Scientist: The target is a DUF3343 domain-containing protein from a Christensenellaceae bacterium.

Target sequence: MKEELSLVIAFDATSDAFAAEDVFRQNGLSGRLIPLPESISAGCGLAWRAESNLEKELTDALKSIDITSAHIYYLIL

Starting minibinder: QNADFDEDFFPSDEKFRIFLIQHAIFRSALAALKSGSISPEEALKNAERRIREEFKDSPKAEEALRQLKKFFKRIARERERRKKKKKQ

A model of the two together, with the target as the first chain:
């Protein structure tokens, strides 16, 4: 089994998570919403899981819609 | 369907179902706004009605309504920002 780091973005609010999903899909950025991993104790219960090399693209997209409360983690899931 | 959630990471069917319902309501409201078929106020009222129908007396209903209003407020800000950039 291959163990790889995933980029996980935790959101403070579900409205932010759904808005983020929309902008990511509009920009063709891969990933999926997941429940907030138990190793992360803050947030609204939703996170975005993506490949670890997409941090700049994902953060640029979030900035374009003024999401400033997202927290980025690298986890093996 | 096109599951927008990674089902392997949802440990509870009820938690997963709740997020699917919220997601469906939010996506439907967004599609209606993008189509221009109804006003933002109508789209918000329709989504609020669906949340109350699906969540009823659950404390999750009030949180879902709060998040819906924040979502629409963000959309309004983004539409105003785009209008200003378009006219320049």
């Amino acid at each position: 089994m291959k163990e790889e780091l995933s980029l996980v973005i935790a959101f403070d609010a579900t409205s932010d998570a759904f808005a983020a999903e929309d902008v990511f899909r509009q920009n063709g950025l891969s990933g999926r919403l997941i429940p907030l991993p138990e190793s992360i104790s803050a947030g609204c219960g939703l996170a975005w899981r993506a490949e670890s090399n997409l941090e700049k693209e994902l953060t640029d997209a979030l900035k374009s819609i003024d999401i400033t409360s997202a927290h980025i983690y690298y986890l093996i899931l | 369907q096109n599951a927008d959630f990674d089902e392997d990471f949802f440990p509870s069917d009820e938690k997963f179902r709740i997020f699917l319902i919220q997601h469906a309501i939010f996506r439907s409201a967004l599609a209606a706004l993008k189509s221009g078929s109804i006003s933002p106020e109508e789209a918000l009222k329709n989504a609020e009605r669906r949340i109350r129908e699906e969540f009823k007396d659950s404390p999750k209903a009030e949180e879902a309504l709060r998040q819906l209003k924040k979502f629409f407020k963000r959309i309004a800000r983004e539409r105003e920002r785009r209008k200003k950039k378009k006219k320049q």

The structures and outcomes here all come from a model, and none has been measured in the lab.

In the first trial, what does F10->Y do to the binder?

Colleague: It is predicted to be helpful, and it becomes the template, the best design so far, on which the next change is made. In a binder loop, F10 rests against the target's P35, whereas Y10 finds no lasting partner. The binder shifts, its F16 takes over at P35, and its F5 leaves the target's L33. Any benefit probably comes from that rearrangement.

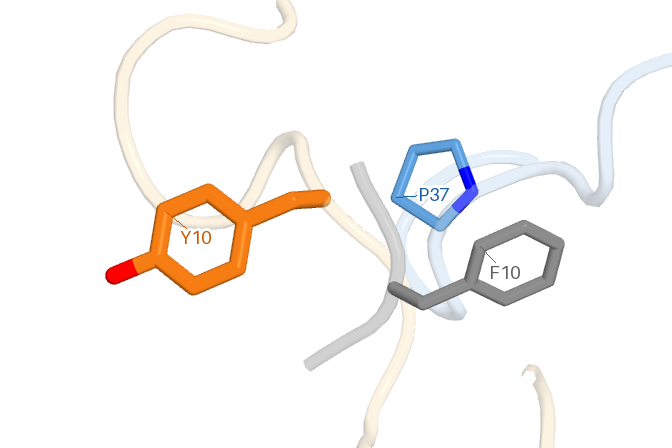
F10->Y near the target's P37, with the old binder laid onto the new pose, the old side chain gray, the new one orange and target residues blue. Here and below, any dashes link polar atoms that lie close in one sampled model; a bond that most other predictions lack is treated as absent in the text.

Scientist: What about R77->Y, in the binder's third helix?

Colleague: That variant is far inferior by the score. R77 forms a salt bridge with the target's D66, which the uncharged tyrosine only grazes. The pose moves, and although the binder's Y10 reaches the target's P35, its Q67 loses a hydrogen bond to the target's T14. Losing the charge pair is a likely cause.

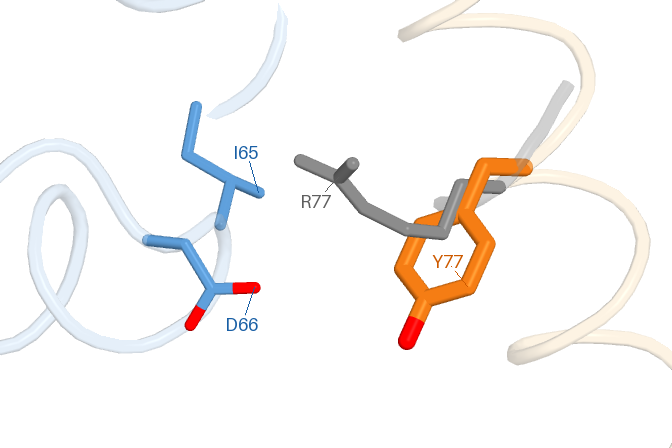
R77->Y beside the target's I65 and D66.

Scientist: And F5->E, in the loop near the binder's start?

Colleague: It is predicted to weaken binding greatly. F5 only brushes the target's P37 and S39, yet with glutamate the model cannot place the binder reliably. Such light contacts don't explain the loss, though another negative charge in an already acidic loop may be unwelcome.

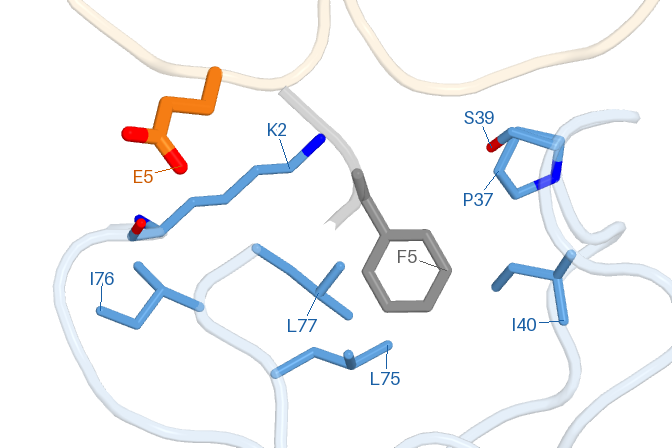
F5->E laid onto the template's pose, near target residues including P37, S39, I40 and L77.

Scientist: How does K34->V fare in the binder's first helix?

Colleague: The prediction is that it is very harmful. K34 pairs with D22 on a target helix, while valine, short and uncharged, keeps no regular contact. That acid appears to need a long, positive partner.

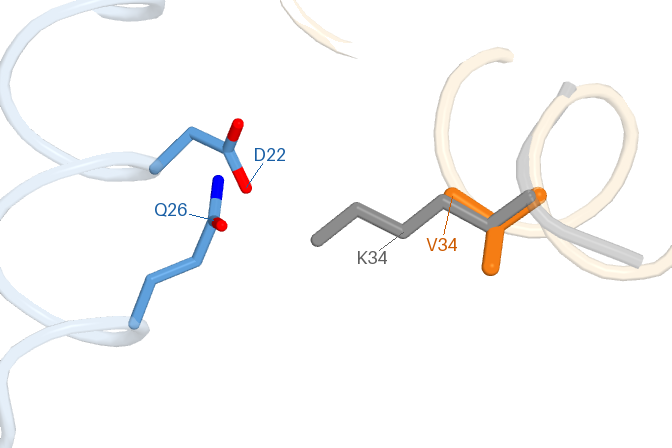
K34->V with the target's D22 and Q26.

Scientist: Back in the binder's loop, what comes of F9->Y?

Colleague: By the score, it is much inferior to the template. F9 lies against the target's P37. Tyrosine instead hydrogen-bonds to the target's R32 and leans on I34 and R49, while the pose shifts and the binder's F16 comes off the target's P35. The added hydroxyl may draw the loop into a less favorable arrangement, despite the new bond.

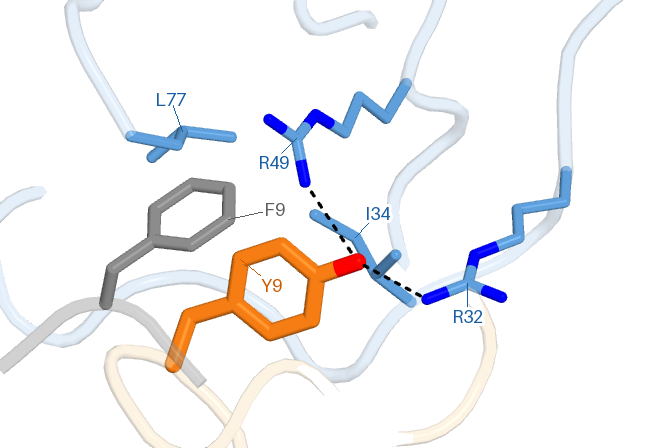
F9->Y with the target's R32, I34, R49 and L77, the old binder laid onto the new pose.

Scientist: Suppose the same position gets F9->P.

Colleague: That is predicted to be very harmful as well. Where F9 sits on the target's P37, proline leaves the whole binder's placement uncertain. It removes the aromatic ring and restricts the backbone. Together with the tyrosine result, this suggests a site suited to a large, wholly nonpolar side chain.

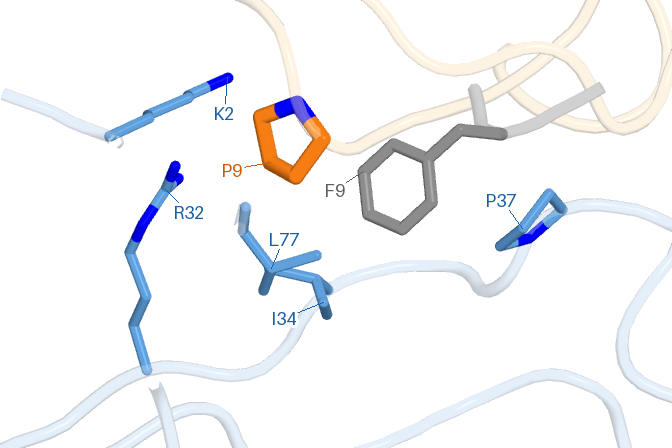
F9->P laid onto the template's pose, near target residues including I34, P37 and L77.

Scientist: What happens with K15->E in the first helix?

Colleague: Binding is predicted to weaken sharply. The binder's K15 donates a hydrogen bond to the backbone of the target's L36, and the variant has no dependable pose. Glutamate cannot donate that bond, and it would put a negative charge near the target's E38. Either could account for the loss.

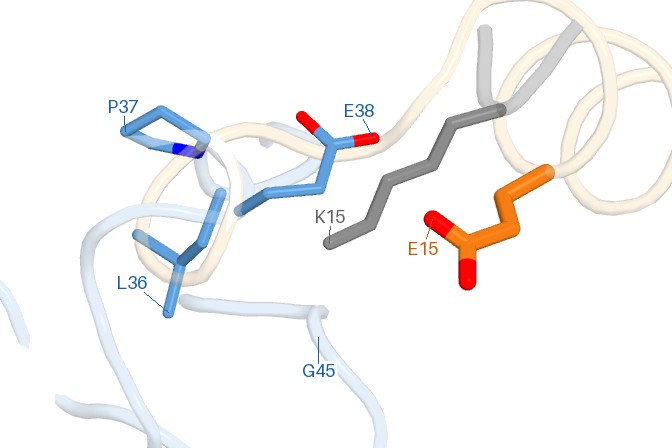
K15->E laid onto the template's pose, with the target's L36, P37, E38 and G45.

Scientist: Further along that helix, what does Q22->F do?

Colleague: It comes out far inferior by the score. Glutamine and phenylalanine both press against the target's F18. Elsewhere, the binder's F9 gains contact with the target's I34, and its Q67 loses the hydrogen bond to T14. Perhaps the rigid ring disturbs the neighboring polar contact, so pairing two aromatics is no guarantee of a gain.

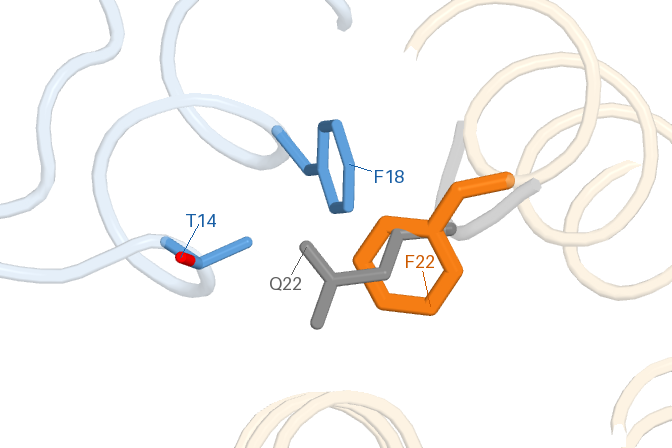
Q22->F beside the target's T14 and F18.

Scientist: And L30->Y, also in the first helix?

Colleague: The model predicts a very harmful effect. The binder's L30 nestles against the target's D22, and with tyrosine no convincing complex emerges. The larger ring may not fit there, although that is hard to judge without a trustworthy pose.

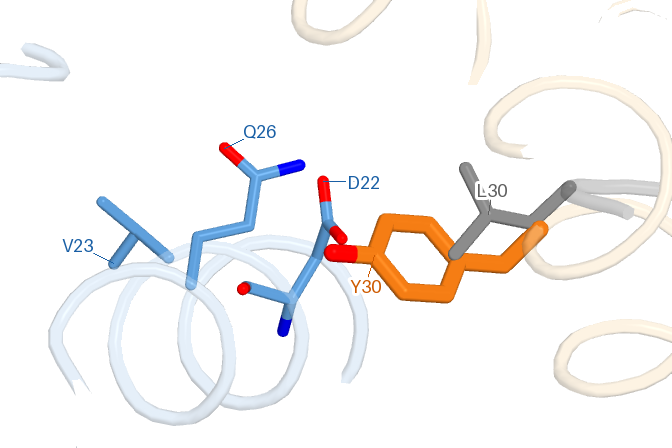
L30->Y laid onto the template's pose, with the target's D22, V23 and Q26.

Scientist: In the third helix, how does R74->K turn out?

Colleague: It is predicted to weaken binding, plainly though less drastically. The binder's R74 forms a salt bridge with the target's D16, touches A19 and I67, and hydrogen-bonds to the backbone of I65. Lysine keeps only the salt bridge, while the binder's Y10 picks up the target's P35. In this template, arginine's broad tip seems to contribute more than charge alone.

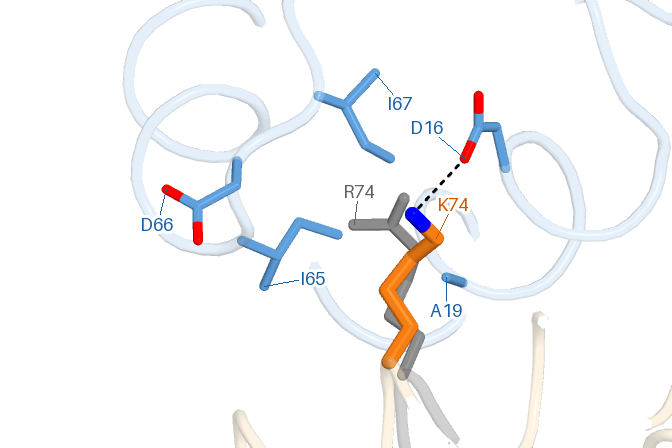
R74->K among the target's D16, A19, I65, D66 and I67.

Scientist: What is the outcome of F71->Y, in the same helix?

Colleague: That change is predicted to be highly harmful. F71 covers the target's S15, F18 and A19. Tyrosine keeps F18 and A19 but leaves S15 and hydrogen-bonds to D22. The pose shifts, bringing the binder's F5 and Y10 onto the target's L33 and P35, and the binder's K34 loses its salt bridge with D22. The hydroxyl may be displacing a more valuable partner for that acid.

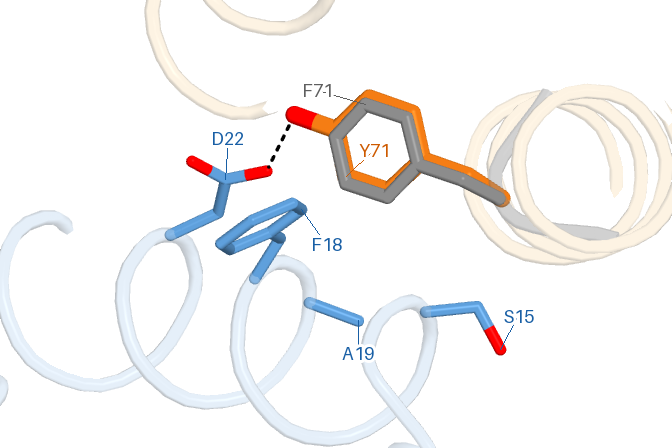
F71->Y with the target's S15, F18, A19 and D22.

Scientist: What about F26->L, in the first helix?

Colleague: A large weakening of binding is predicted. The binder's F26 lies against the target's F18, and with leucine the model settles on no clear arrangement. Leucine is still hydrophobic, so the ring's size and flat face are probably what matter. None of the changes since F10->Y is carried forward.

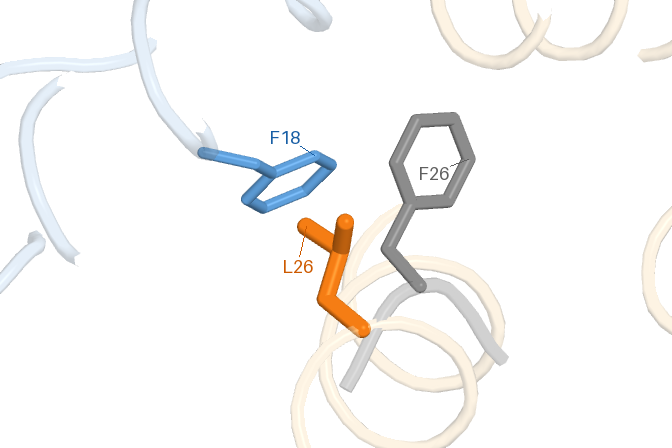
F26->L laid onto the template's pose, beside the target's F18.

Scientist: Returning to the binder's loop, what does Y10->R do?

Colleague: It is superior by the score and becomes the template. Y10 has no persistent contact with the target, and R10 just skims P37, so the contacts hardly explain the gain. Both replacements for the original phenylalanine are more polar, which may suit a largely exposed position.

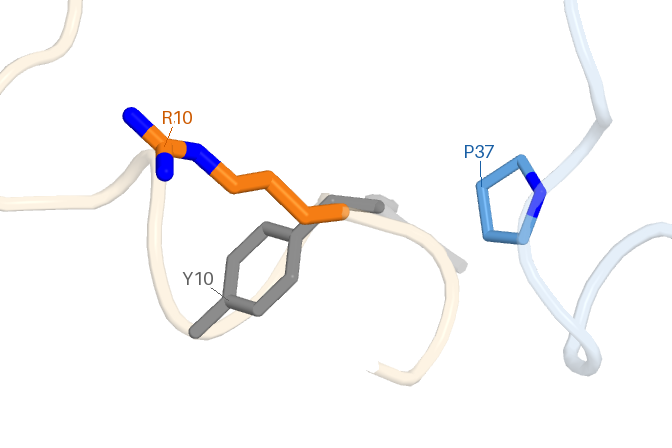
Y10->R near the target's P37.

Scientist: And R27->S, in the first helix?

Colleague: This one is predicted to strengthen binding, so it joins R10 in the template. The binder's R27 forms a salt bridge with the target's E21 but also sits close to the positive R25. Serine engages neither. Relief from that repulsion may outweigh the lost bridge, a reason to judge a charge pair together with its neighbors.

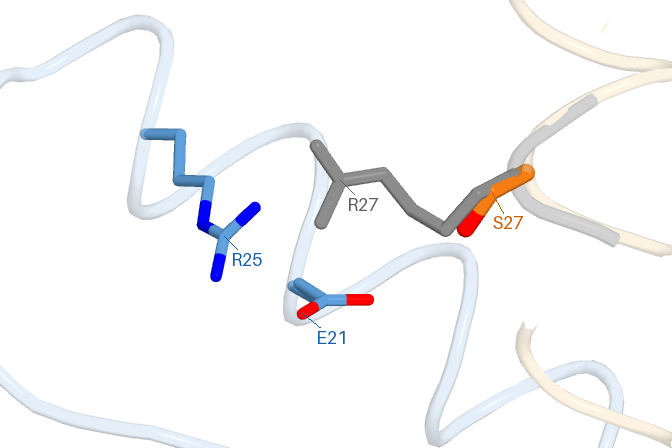
R27->S with the target's E21 and R25.

Scientist: How does F16->W compare, early in that helix?

Colleague: It is predicted to be harmless, with no real gain, so the template keeps F16. Phenylalanine rests on the target's P35, and tryptophan reaches both P35 and I34. This target strand seems to accept a larger ring without rewarding the extra contact.

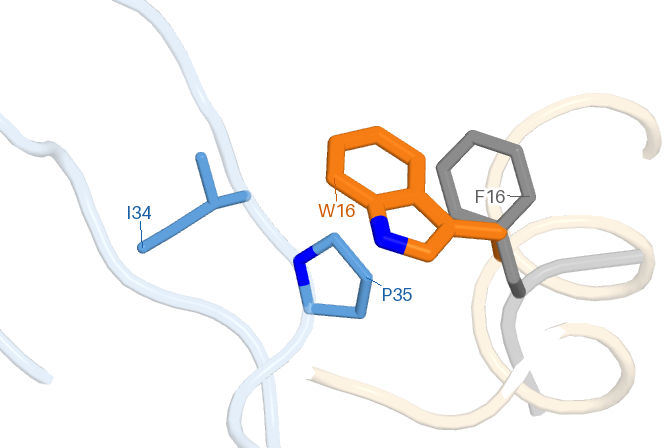
F16->W against the target's I34 and P35.

Scientist: What does Q22->M do in the binder?

Colleague: The score puts it about level with the template, and Q22 stays. Methionine contacts the target's F18 just as glutamine does. Since phenylalanine fares so poorly here, albeit in an earlier template, a slim, flexible shape may matter more than polarity.

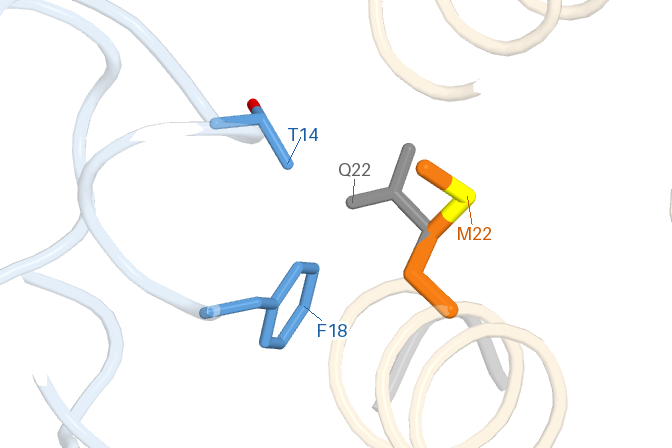
Q22->M beside the target's T14 and F18.

Scientist: What if R74->K is made on the current template?

Colleague: This time it is predicted to be harmless, though it brings no gain and is not kept. Lysine again holds the salt bridge to the target's D16 and gives up arginine's contacts with I65 and I67, but now it also lies against S15, D16 and A19. That packing may compensate. Evidently the same change can fare differently as the rest of the binder changes.

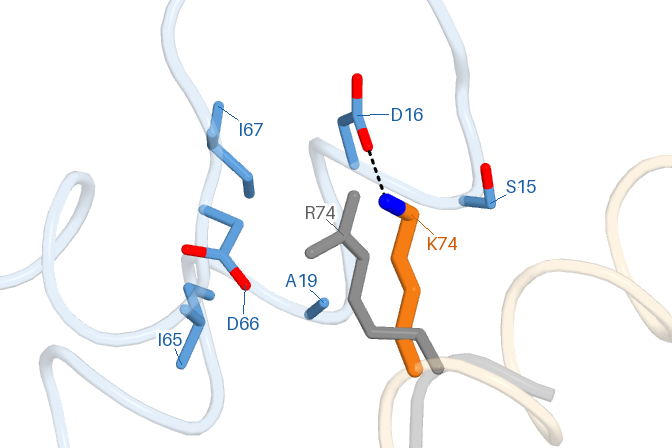
R74->K among the target's S15, D16, A19, I65, D66 and I67.

Scientist: And R81->K, further along the third helix?

Colleague: Predicted binding is essentially unchanged, and R81 remains. Both side chains form a salt bridge with the target's D66, although in the variant the binder's Q67 stops touching the target's A13. A positive charge seems sufficient at this position.

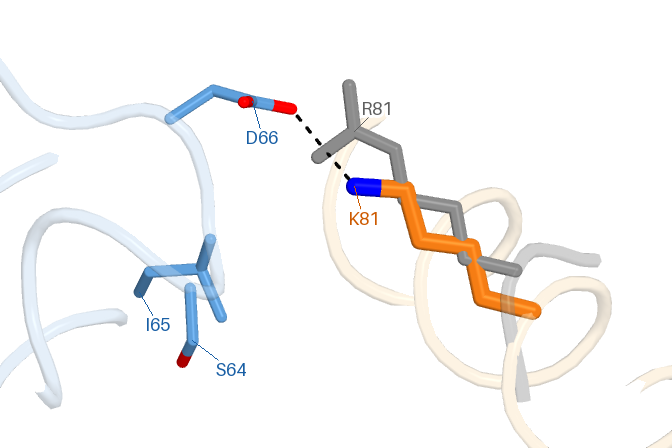
R81->K with the target's S64, I65 and D66.

Scientist: Which design is best overall?

Colleague: The one with F10->R/R27->S relative to the start, reached by way of Y10. It is far superior to the starting design by the score, and its interface is modelled with confidence.

Final sequence: QNADFDEDFRPSDEKFRIFLIQHAIFSSALAALKSGSISPEEALKNAERRIREEFKDSPKAEEALRQLKKFFKRIARERERRKKKKKQ

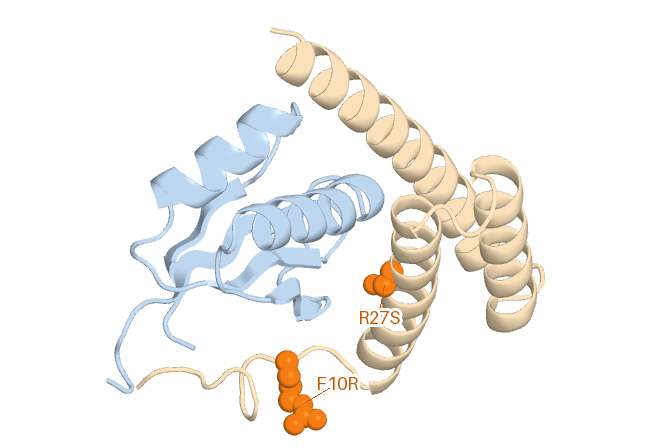
The whole final complex, with the target pale blue, the binder pale orange and the side chains changed by F10->R/R27->S as orange spheres.

Scientist: So what does this target want from a binder?

Colleague: The predictions favor a close fit around the target's F18, which the binder's Q22, H23, F26 and F71 surround. They favor phenylalanine at binder positions 26 and 71, a flexible glutamine or methionine at 22, and leucine over tyrosine at 30. Nearby, the binder's H23 hydrogen-bonds to the target's E21, and its Q67 to T14 and S15, though no trial changes either.

A second patch, around the target's L33 to P37, takes aromatic rings from the binder's F9, F16 and F19, with tryptophan tolerated at 16. The binder's K15 supplies a hydrogen bond to the target backbone there.

The target's acids call for positive partners: binder K34 for D22, R74 for D16, and R77 and R81 for D66. Lysine serves at 81, but arginine is the safer choice at 74. At the edges, the predictions prefer arginine at binder position 10 and a small, neutral serine at 27, near the target's R25.

They argue against glutamate at binder positions 5 and 15, proline at 9, a ring at 22, a smaller side chain at 26, and losing the charge at 34 or 77. They also disfavor tyrosine at 9 and 71, where a new hydrogen bond comes with a shifted pose and the loss of existing contacts.